Side-chain recognition at a carboxypeptidase surface

The surface covered by the binder, on a carboxypeptidase from a flowering plant, runs from a leucine-rich helix near the N-terminus across several strands and loops. It is lined with aromatic side chains and prolines, with arginines among them. The binder is a three-helix protein of 68 residues.

Target sequence: MMRPLRLVPGLLLLLLSRPAPAPASTVVTHLPGFDGPLPFYLETGYVGVEEDTGAELFYYFVESERSPGADPVLLWLTGGPRCSGFSGLAFEVGPVKYVLAPYDGGLPQLVYNPLSWTKMASIVFLDSPVCSGFSYARDPEGCDVGDYSSSLQVQRFLIKWFTDHPQYLSNPFYIGGDSYAGKVVPLIAQYISEGIEGRQQPVINLKAIWSATL

Starting binder: SEEQVRFFVLVQNLILLIDVRMYYGARVANDEEAYEKARKLRRALHGLMRGDPDAVEEFQKAYDEVFG

Backbone model:
């Protein structure tokens, strides 16, 4: 059985060697390893958060299955080695889980998670800080960030994300994460509050923050 | 353009393929070789997106290690 991309490897690499594209989002209807179309709305994309370094944060947005126009929107931050926004989506609170089977080198199998929080909330799973997961900076020195600068980049991400998704702007908004990310959750909330005090638009409807111990 | 849209779709599909394999290797199968191959491919994809020197060659090598 031939692999999907090996028949035309030169053409694929030519397409991928183009200058990095402008940030974009894509509705994902099928996930590798999941049989058939996804029974939930998934969107992934990049948002530029710093022009000088070309820092781009990658996100996974899963819309609530219940009442997405009114249900809470949650930013979920996952920290730690071997973790990313996909970790939150596939291992923590998100809509899919792996089938546990002996690994044979093939494509792992995913199934729907009936315990997902996205049955009643929309969740943005974010690769933060920059250069973790699929988040990256066009200038490699842009990966040199600390808790304050990464938290400011997340606030910039939220401003742009809500600008591009105004249908969720009035929804109650929450920020949470595991203990590795818990240090930055209050800083992000502080930057959101400062933006509101400084009349930055749009106004983010932040209701609460928390961190969970894994 | 239509070509840019196809490029975005290809990159997003590849990201999801890498994610699925990498985190299965890391957290389900405990297969360090599979995890590291996927992690190298992620790094190579970032090199392509930055326009790093030799990025195409490095991406092809990492791609073949995962899918070859």
């Amino acid at each position: 059985m031939m692999r999907p991309l090996r028949l035309v490897p030169g053409l694929l690499l030519l397409l991928l060697s183009r200058p990095a594209p402008a940030p974009a989002s894509t509705v994902v209807t099928h996930l590798p390893g999941f049989d058939g179309p996804l029974p939930f709305y998934l969107e992934t994309g990049y948002v530029g958060v710093e022009e000088d370094t070309g820092a781009e944060l990658f996100y996974y947005f899963v819309e609530s299955e219940r009442s997405p126009g009114a249900d809470p929107v949650l930013l979920w931050l996952t920290g730690g080695p071997r973790c990313s926004g996909f970790s939150g989506l596939a291992f923590e609170v998100g809509p899919v889980k792996y089938v546990l089977a002996p690994y044979d080198g093939g494509l792992p199998q995913l199934v729907y998670n009936p315990l997902s929080w996205t049955k009643m909330a929309s969740i943005v799973f974010l690769d933060s800080p920059v250069c973790s997961g699929f988040s990256y900076a066009r200038d490699p020195e842009g990966c040199d960030v600390g808790d304050y600068s990464s938290s400011l980049q997340v606030q910039r991400f939220l401003i742009k994300w809500f600008t591009d998704h105004p249908q969720y702007l009035s929804n109650p908004f929450y920020i949470g994460g595991d203990s590795y990310a818990g240090k930055v959750v209050p800083l992000i909330a502080q930057y959101i509050s400062e933006g509101i005090e400084g009349r930055q638009q749009p106004v983010i409807n932040l209701k609460a923050i928390w961190s969970a111990t894994l | 353009s239509e070509e840019q849209v196809r490029f975005f779709v290809l990159v997003q599909n590849l990201i999801l393929l890498i994610d699925v394999r990498m985190y299965y290797g890391a957290r389900v199968a405990n297969d360090e070789e599979a995890y590291e191959k996927a992690r190298k491919l992620r790094r190579a994809l970032h090199g392509l997106m930055r326009g790093d020197p030799d990025a195409v060659e490095e991406f092809q090598k990492a791609y073949d290690e995962v899918f070859g």

All structures and binding effects described here are model predictions, and none is an experimental finding. Each trial alters the working design, the best so far, and is compared with it. Substitutions always refer to the binder.

1. D19F replaces an aspartate in the first helix that hydrogen-bonds to target Tyr60 and lies against target Phe86 and Phe134. Predicted binding falls sharply, and the starting design stays. The variant has no reliable bound position. Phenylalanine cannot accept the hydrogen bond and is probably too bulky for the site, despite the aromatic surroundings.

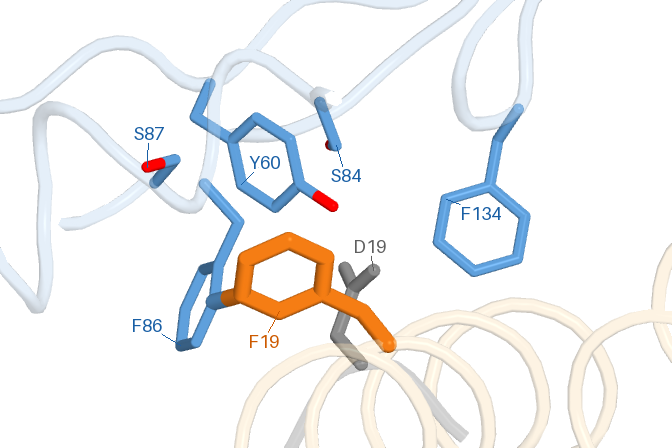
D19F near target Tyr60, Phe86 and Phe134, with the old side chain gray, the new one orange and target residues blue. Dashes in these pictures mark polar contacts in a single prediction; the text goes by what most predictions agree on, which may be fewer bonds.

2. D64N removes a charge from the third helix, where the aspartate grazes target Arg6. The variant is predicted to bind worse and is dropped. The asparagine brushes target Leu7, and binder Phe59 gains contact with target Leu12. A weak attraction to the arginine may be lost, but such marginal contacts explain little.

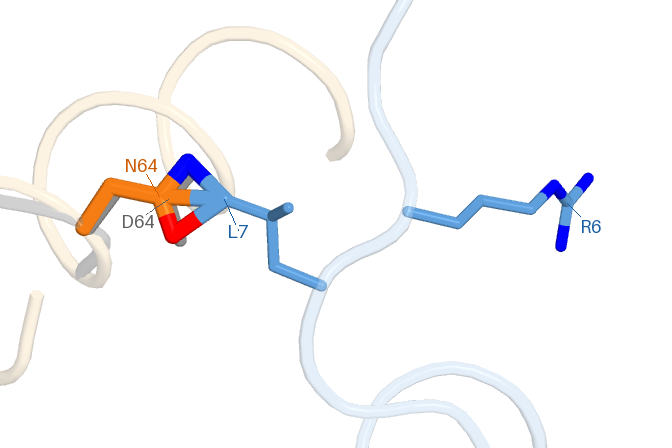
D64N beside target Arg6 and Leu7.

3. L16Q+M49I+Q60K alters all three helices. Binder Leu16 rests on target Val28, Leu31, Pro32 and Tyr60, binder Met49 on target Tyr46 and Tyr136, and binder Gln60 on target Leu13. The set is expected to weaken binding greatly and is discarded. No dependable complex emerges. A polar amide may suit the greasy site around position 16 poorly, though the effects cannot be separated.

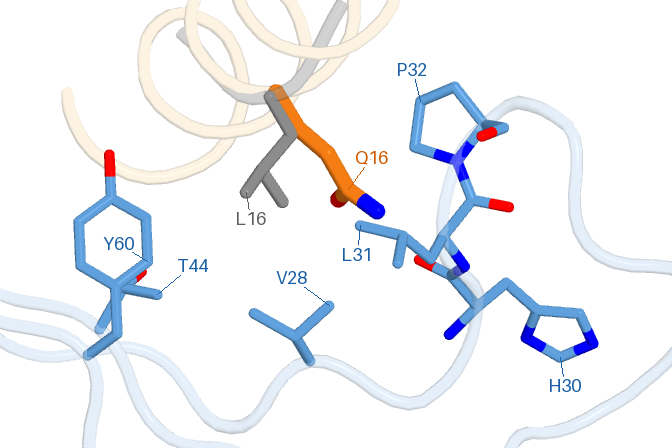
L16Q, laid onto the earlier design's pose, near target Val28, Leu31, Pro32 and Tyr60.

4. Y24K replaces a first-helix tyrosine that lies against target Tyr98, Tyr103 and Pro108 and hydrogen-bonds to the backbone of target Ala101. The binder is now predicted to bind far less readily, so the tyrosine stays. The model cannot place the variant with confidence. Lysine offers no flat face to these rings and probably brings an unpaired charge among them.

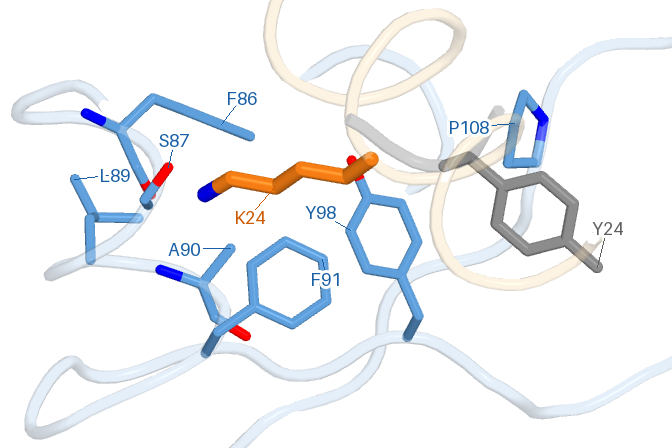
Y24K, laid onto the earlier design's pose, near target Phe86, Phe91, Tyr98 and Pro108.

5. L14M+L16Y+A34W changes binder Leu14, which has no steady partner, Leu16, in its site by target Leu31 and Pro32, and Ala34, which touches target Tyr103 from the second helix. The computed outcome is a steep decline, and the set is rejected. The bound arrangement is uncertain. Either new ring could crowd a space that held a smaller side chain.

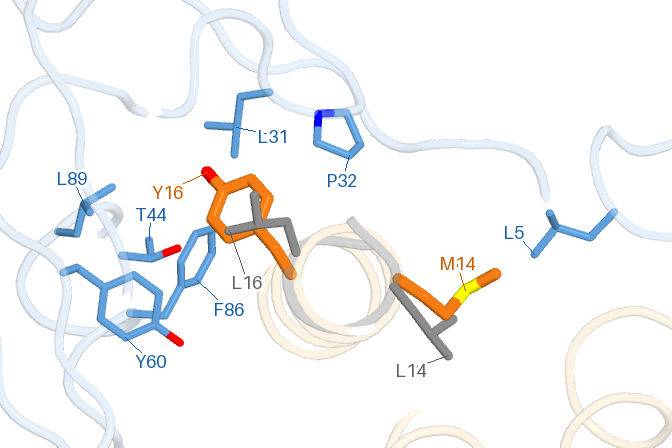
L16Y and L14M, laid onto the earlier design's pose, with target Leu31, Pro32 and Tyr60.

6. H46I replaces a second-helix histidine that lies on target Phe134 and Tyr136 and hydrogen-bonds to the backbone of the former. Predicted binding goes up, and the variant becomes the working design. Isoleucine keeps both ring contacts without the hydrogen bond, while binder Ile15 loses touch with target Tyr46. A nonpolar side chain is cheaper to strip of water, which plausibly outweighs the lost bond.

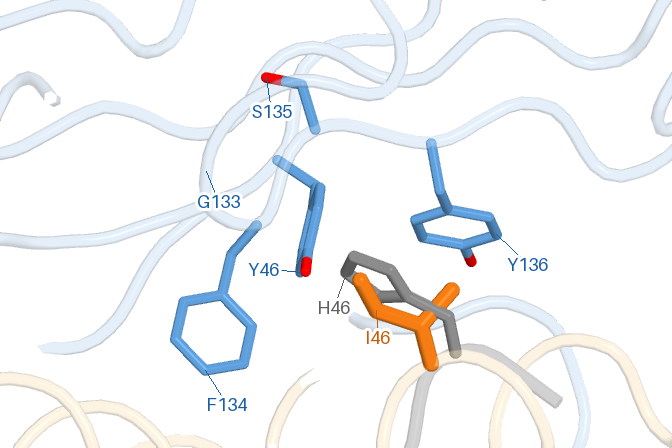
H46I beside target Phe134 and Tyr136.

7. E3Y+Y23M+Y24R falls within the first helix. Binder Glu3 touches target Leu14, and binder Tyr24 occupies its aromatic site. Binder Tyr23 meets target Arg82, Cys83, Phe86 and Phe91 and hydrogen-bonds to target Ser84. The variant is predicted to bind far worse and is set aside. It has no well-defined placement. As in trial 4, a cation replaces Tyr24, which could be enough, although the other substitutions may contribute.

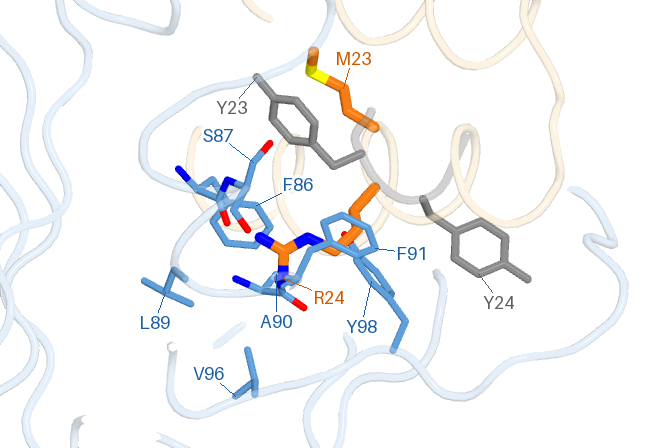
Y23M and Y24R, laid onto the earlier design's pose, near target Phe86, Phe91 and Tyr98.

8. D19Y+V20R+A34S changes binder Asp19, the partner of target Tyr60, and binder Ala34, next to target Tyr103. It also replaces binder Val20, which nestles against target Phe86, Pro108 and Leu110 and makes a backbone hydrogen bond to target Tyr98. The set is expected to weaken binding severely and is not kept. No credible complex forms in the model. A ring at 19 echoes trial 1, and arginine at 20 would put charge into a hydrophobic recess.

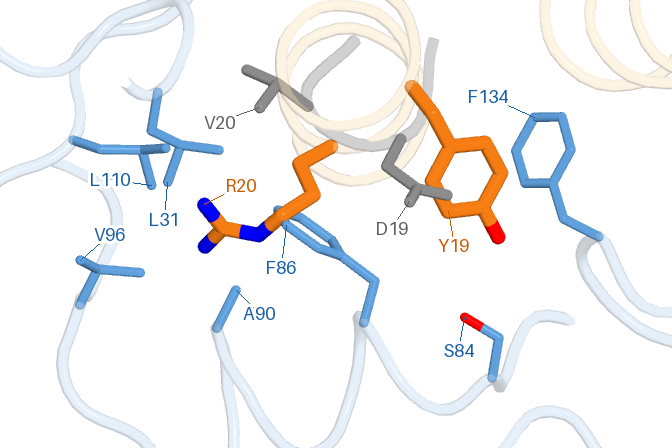
V20R and D19Y, laid onto the earlier design's pose, near target Phe86, Leu110 and Phe134.

9. L17R+A26Y+M49I replaces binder residues that touch, respectively, target Pro32, target Arg82, and target Tyr46 and Tyr136. The binder is now predicted to bind more readily, and all three substitutions are carried forward. Each new side chain keeps its predecessor's partners. Binder Phe7 gains target Arg18 and binder Arg21 gains target Leu107, while binder Tyr23 loosens its packing on target residues 82 to 84. Tyr26 may offer the arginine a cation–π partner, but no substitution can be credited alone. The tolerance of Ile49 suggests that the trouble in trial 3 lies elsewhere.

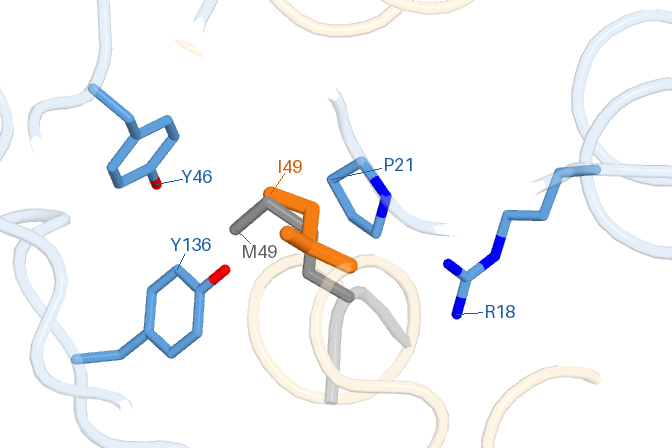
M49I with target Tyr46 and Tyr136.

10. F8W+L16T+G25V concerns the first helix. Binder Phe8 touches target Ala24, Leu16 fills the site by target Val28 and Leu31, and Gly25 has no steady contact. The computed outcome is an improvement, and this becomes the working design. Trp8 spreads over target Pro21, Pro23 and Tyr46 and hydrogen-bonds to the backbone of target Ala22. Thr16 gives up target Val28 but retains Leu31, Pro32 and Tyr60, and binder Val25 reaches target Tyr103. Binder Gln4 and Leu45 pick up target Pro21 and Phe134, respectively, while binder Arg21 leaves target Leu107. The added nonpolar contact is a likely, though unproven, cause.

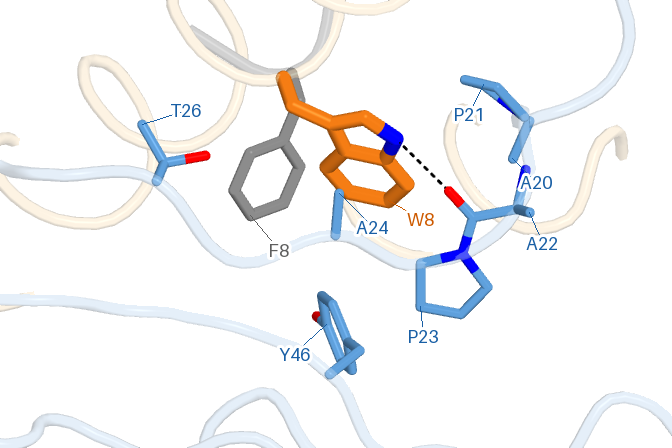
F8W near target Pro21, Ala22, Pro23 and Tyr46.

11. F7L+L10F+Y26L changes binder Phe7, which lies on target Leu15, Arg18, Ala20 and Pro21, binder Leu10, which skims target Leu11, and binder Tyr26, against target Arg82. Predicted binding is about flat, and the working design stands. Leu7 shifts to target Leu11 and Leu14, Phe10 grazes target Leu7, and Leu26 still meets target Arg82. Binder Trp8 loses target Pro21 and its hydrogen bond, while binder Tyr23 gains target Ser87. The changes may offset one another, and a ring at 26 appears dispensable.

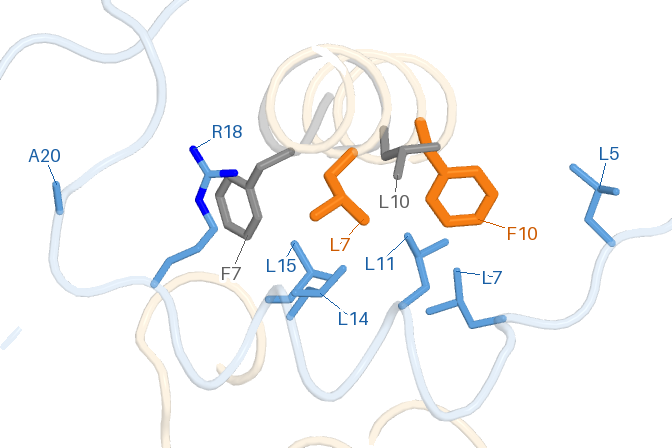
F7L and L10F near target Leu7, Leu11, Leu14 and Leu15.

12. S1G trims the binder's first residue, which has no lasting contact. The variant shows no clear predicted gain or loss and is not adopted. Glycine is likewise unengaged, as suits a loose terminus. Elsewhere, binder Gln4 gains a hydrogen bond to the backbone of target Ala22, and binder Thr16 loses target Tyr60.

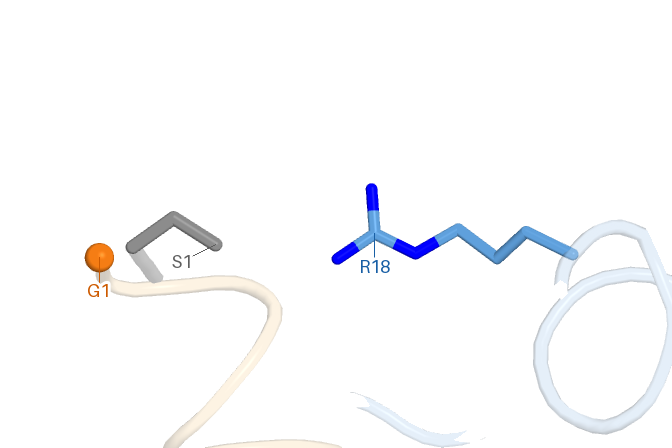
S1G with target Arg18.

13. R17A+L45A+R50L replaces binder Arg17, on target Pro32, and binder Leu45, on target Phe134. It also changes binder Arg50, which lies along target Tyr136 and Arg138 and forms hydrogen bonds with target Ala137 and Arg138. The set is expected to weaken binding and is dropped. Both alanines scarcely reach their partners, and Leu50 keeps the packing without the hydrogen bonds. These losses probably outweigh the new contacts of binder Ile15 with target Tyr46 and binder Val20 with target Pro32.

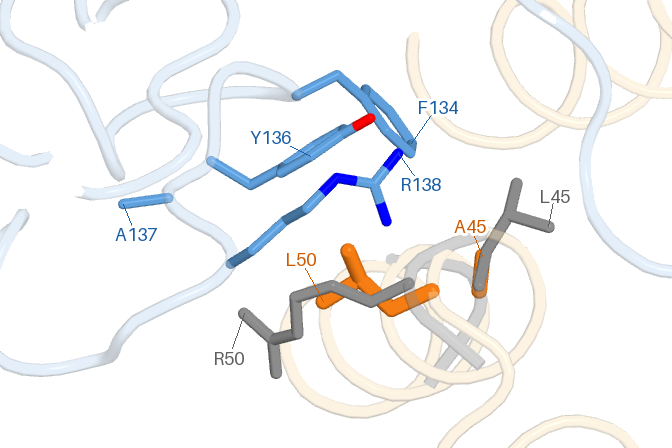
R50L and L45A near target Phe134, Tyr136, Ala137 and Arg138.

14. I46P replaces the isoleucine lying on target Phe134 and Tyr136. The binder is now predicted to bind far less readily, and isoleucine is retained. No trustworthy complex is found. Proline is also nonpolar, but it lacks a backbone NH and probably distorts the second helix.

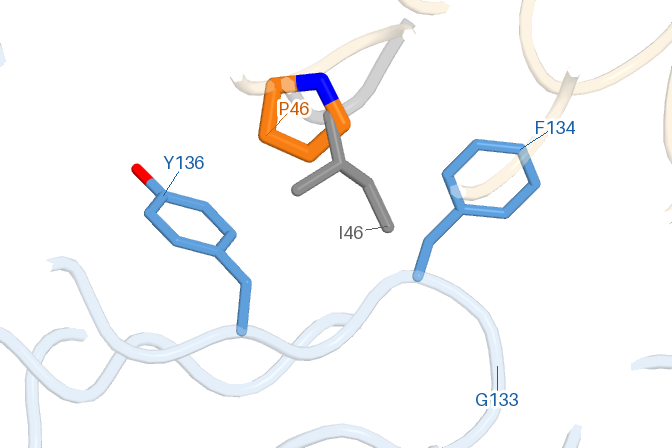
I46P, laid onto the earlier design's pose, near target Gly133, Phe134 and Tyr136.

15. S1G+Y23V+R42M changes the free terminus, binder Arg42, on target Gly133 and Phe134, and binder Tyr23, which touches target Cys83, Phe86 and Phe91 and hydrogen-bonds to target Ser84. The computed outcome is essentially no change, so the working design remains. Gly1 stays free, and Met42 keeps the arginine's partners. Val23 lacks the hydrogen bond and meets target Phe86, Ser87 and Tyr98. Binder Arg27 gains a hydrogen bond to target Ser87 and a salt bridge to target Glu92, which may compensate.

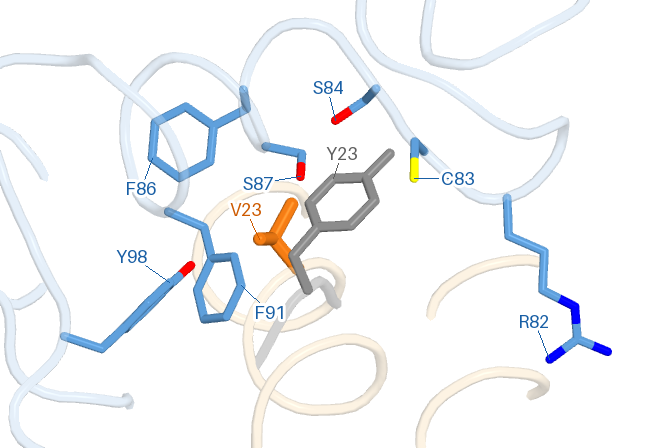
Y23V near target Ser84, Phe86, Ser87, Phe91 and Tyr98.

16. D19P+Y24F+E36K removes the groups with which binder Asp19 and Tyr24 hydrogen-bond to target Tyr60 and Ala101. It also reverses the charge of binder Glu36, at the fringe of target Arg82. Predicted binding drops steeply, and the set is discarded. The variant cannot be placed reliably. Lost hydrogen bonds and a mid-helix proline are both plausible causes, so the value of the Tyr24 hydroxyl alone is unresolved.

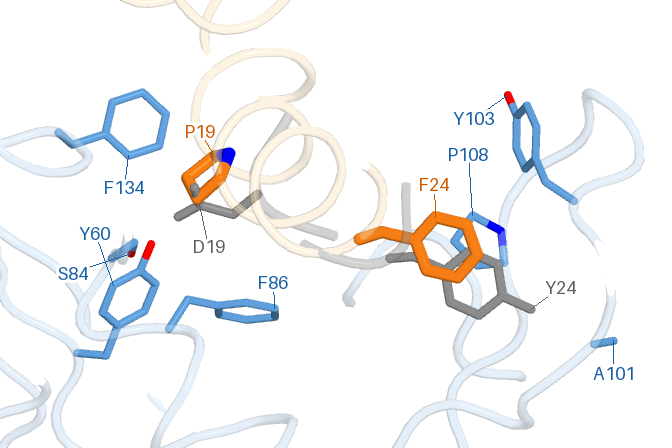
Y24F and D19P near target Tyr60, Ala101, Tyr103 and Pro108.

The best design is that of trial 10, carrying F8W+L16T+L17R+G25V+A26Y+H46I+M49I. It is predicted to bind far better than the starting design, with a confidently modelled interface.

Final binder: SEEQVRFWVLVQNLITRIDVRMYYVYRVANDEEAYEKARKLRRALIGLIRGDPDAVEEFQKAYDEVFG

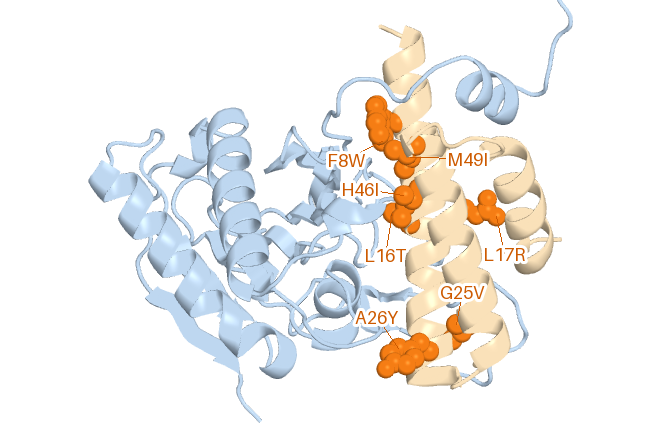
The final complex, with the target pale blue, the binder pale orange and side chains that differ from the start as orange spheres.

The predictions favor a first helix that presents Asp19 to target Tyr60, a compact nonpolar residue at 20 to target Phe86, Pro108 and Leu110, and Tyr24 to target Tyr98 and Tyr103. On the second helix, they favor aliphatic side chains at 45, 46 and 49 against target Phe134, Tyr136 and Tyr46. Tryptophan at 8, threonine at 16, valine at 25 and arginines at 17 and 50 are supported only in combination. Binder positions 1, 7, 10, 23, 26 and 42 appear more forgiving. The predictions disfavor a ring at 19, positive charge at 24, proline within the contact helices and neutralizing Asp64. Less certainly, they argue against glutamine or tyrosine at 16 and arginine at 20.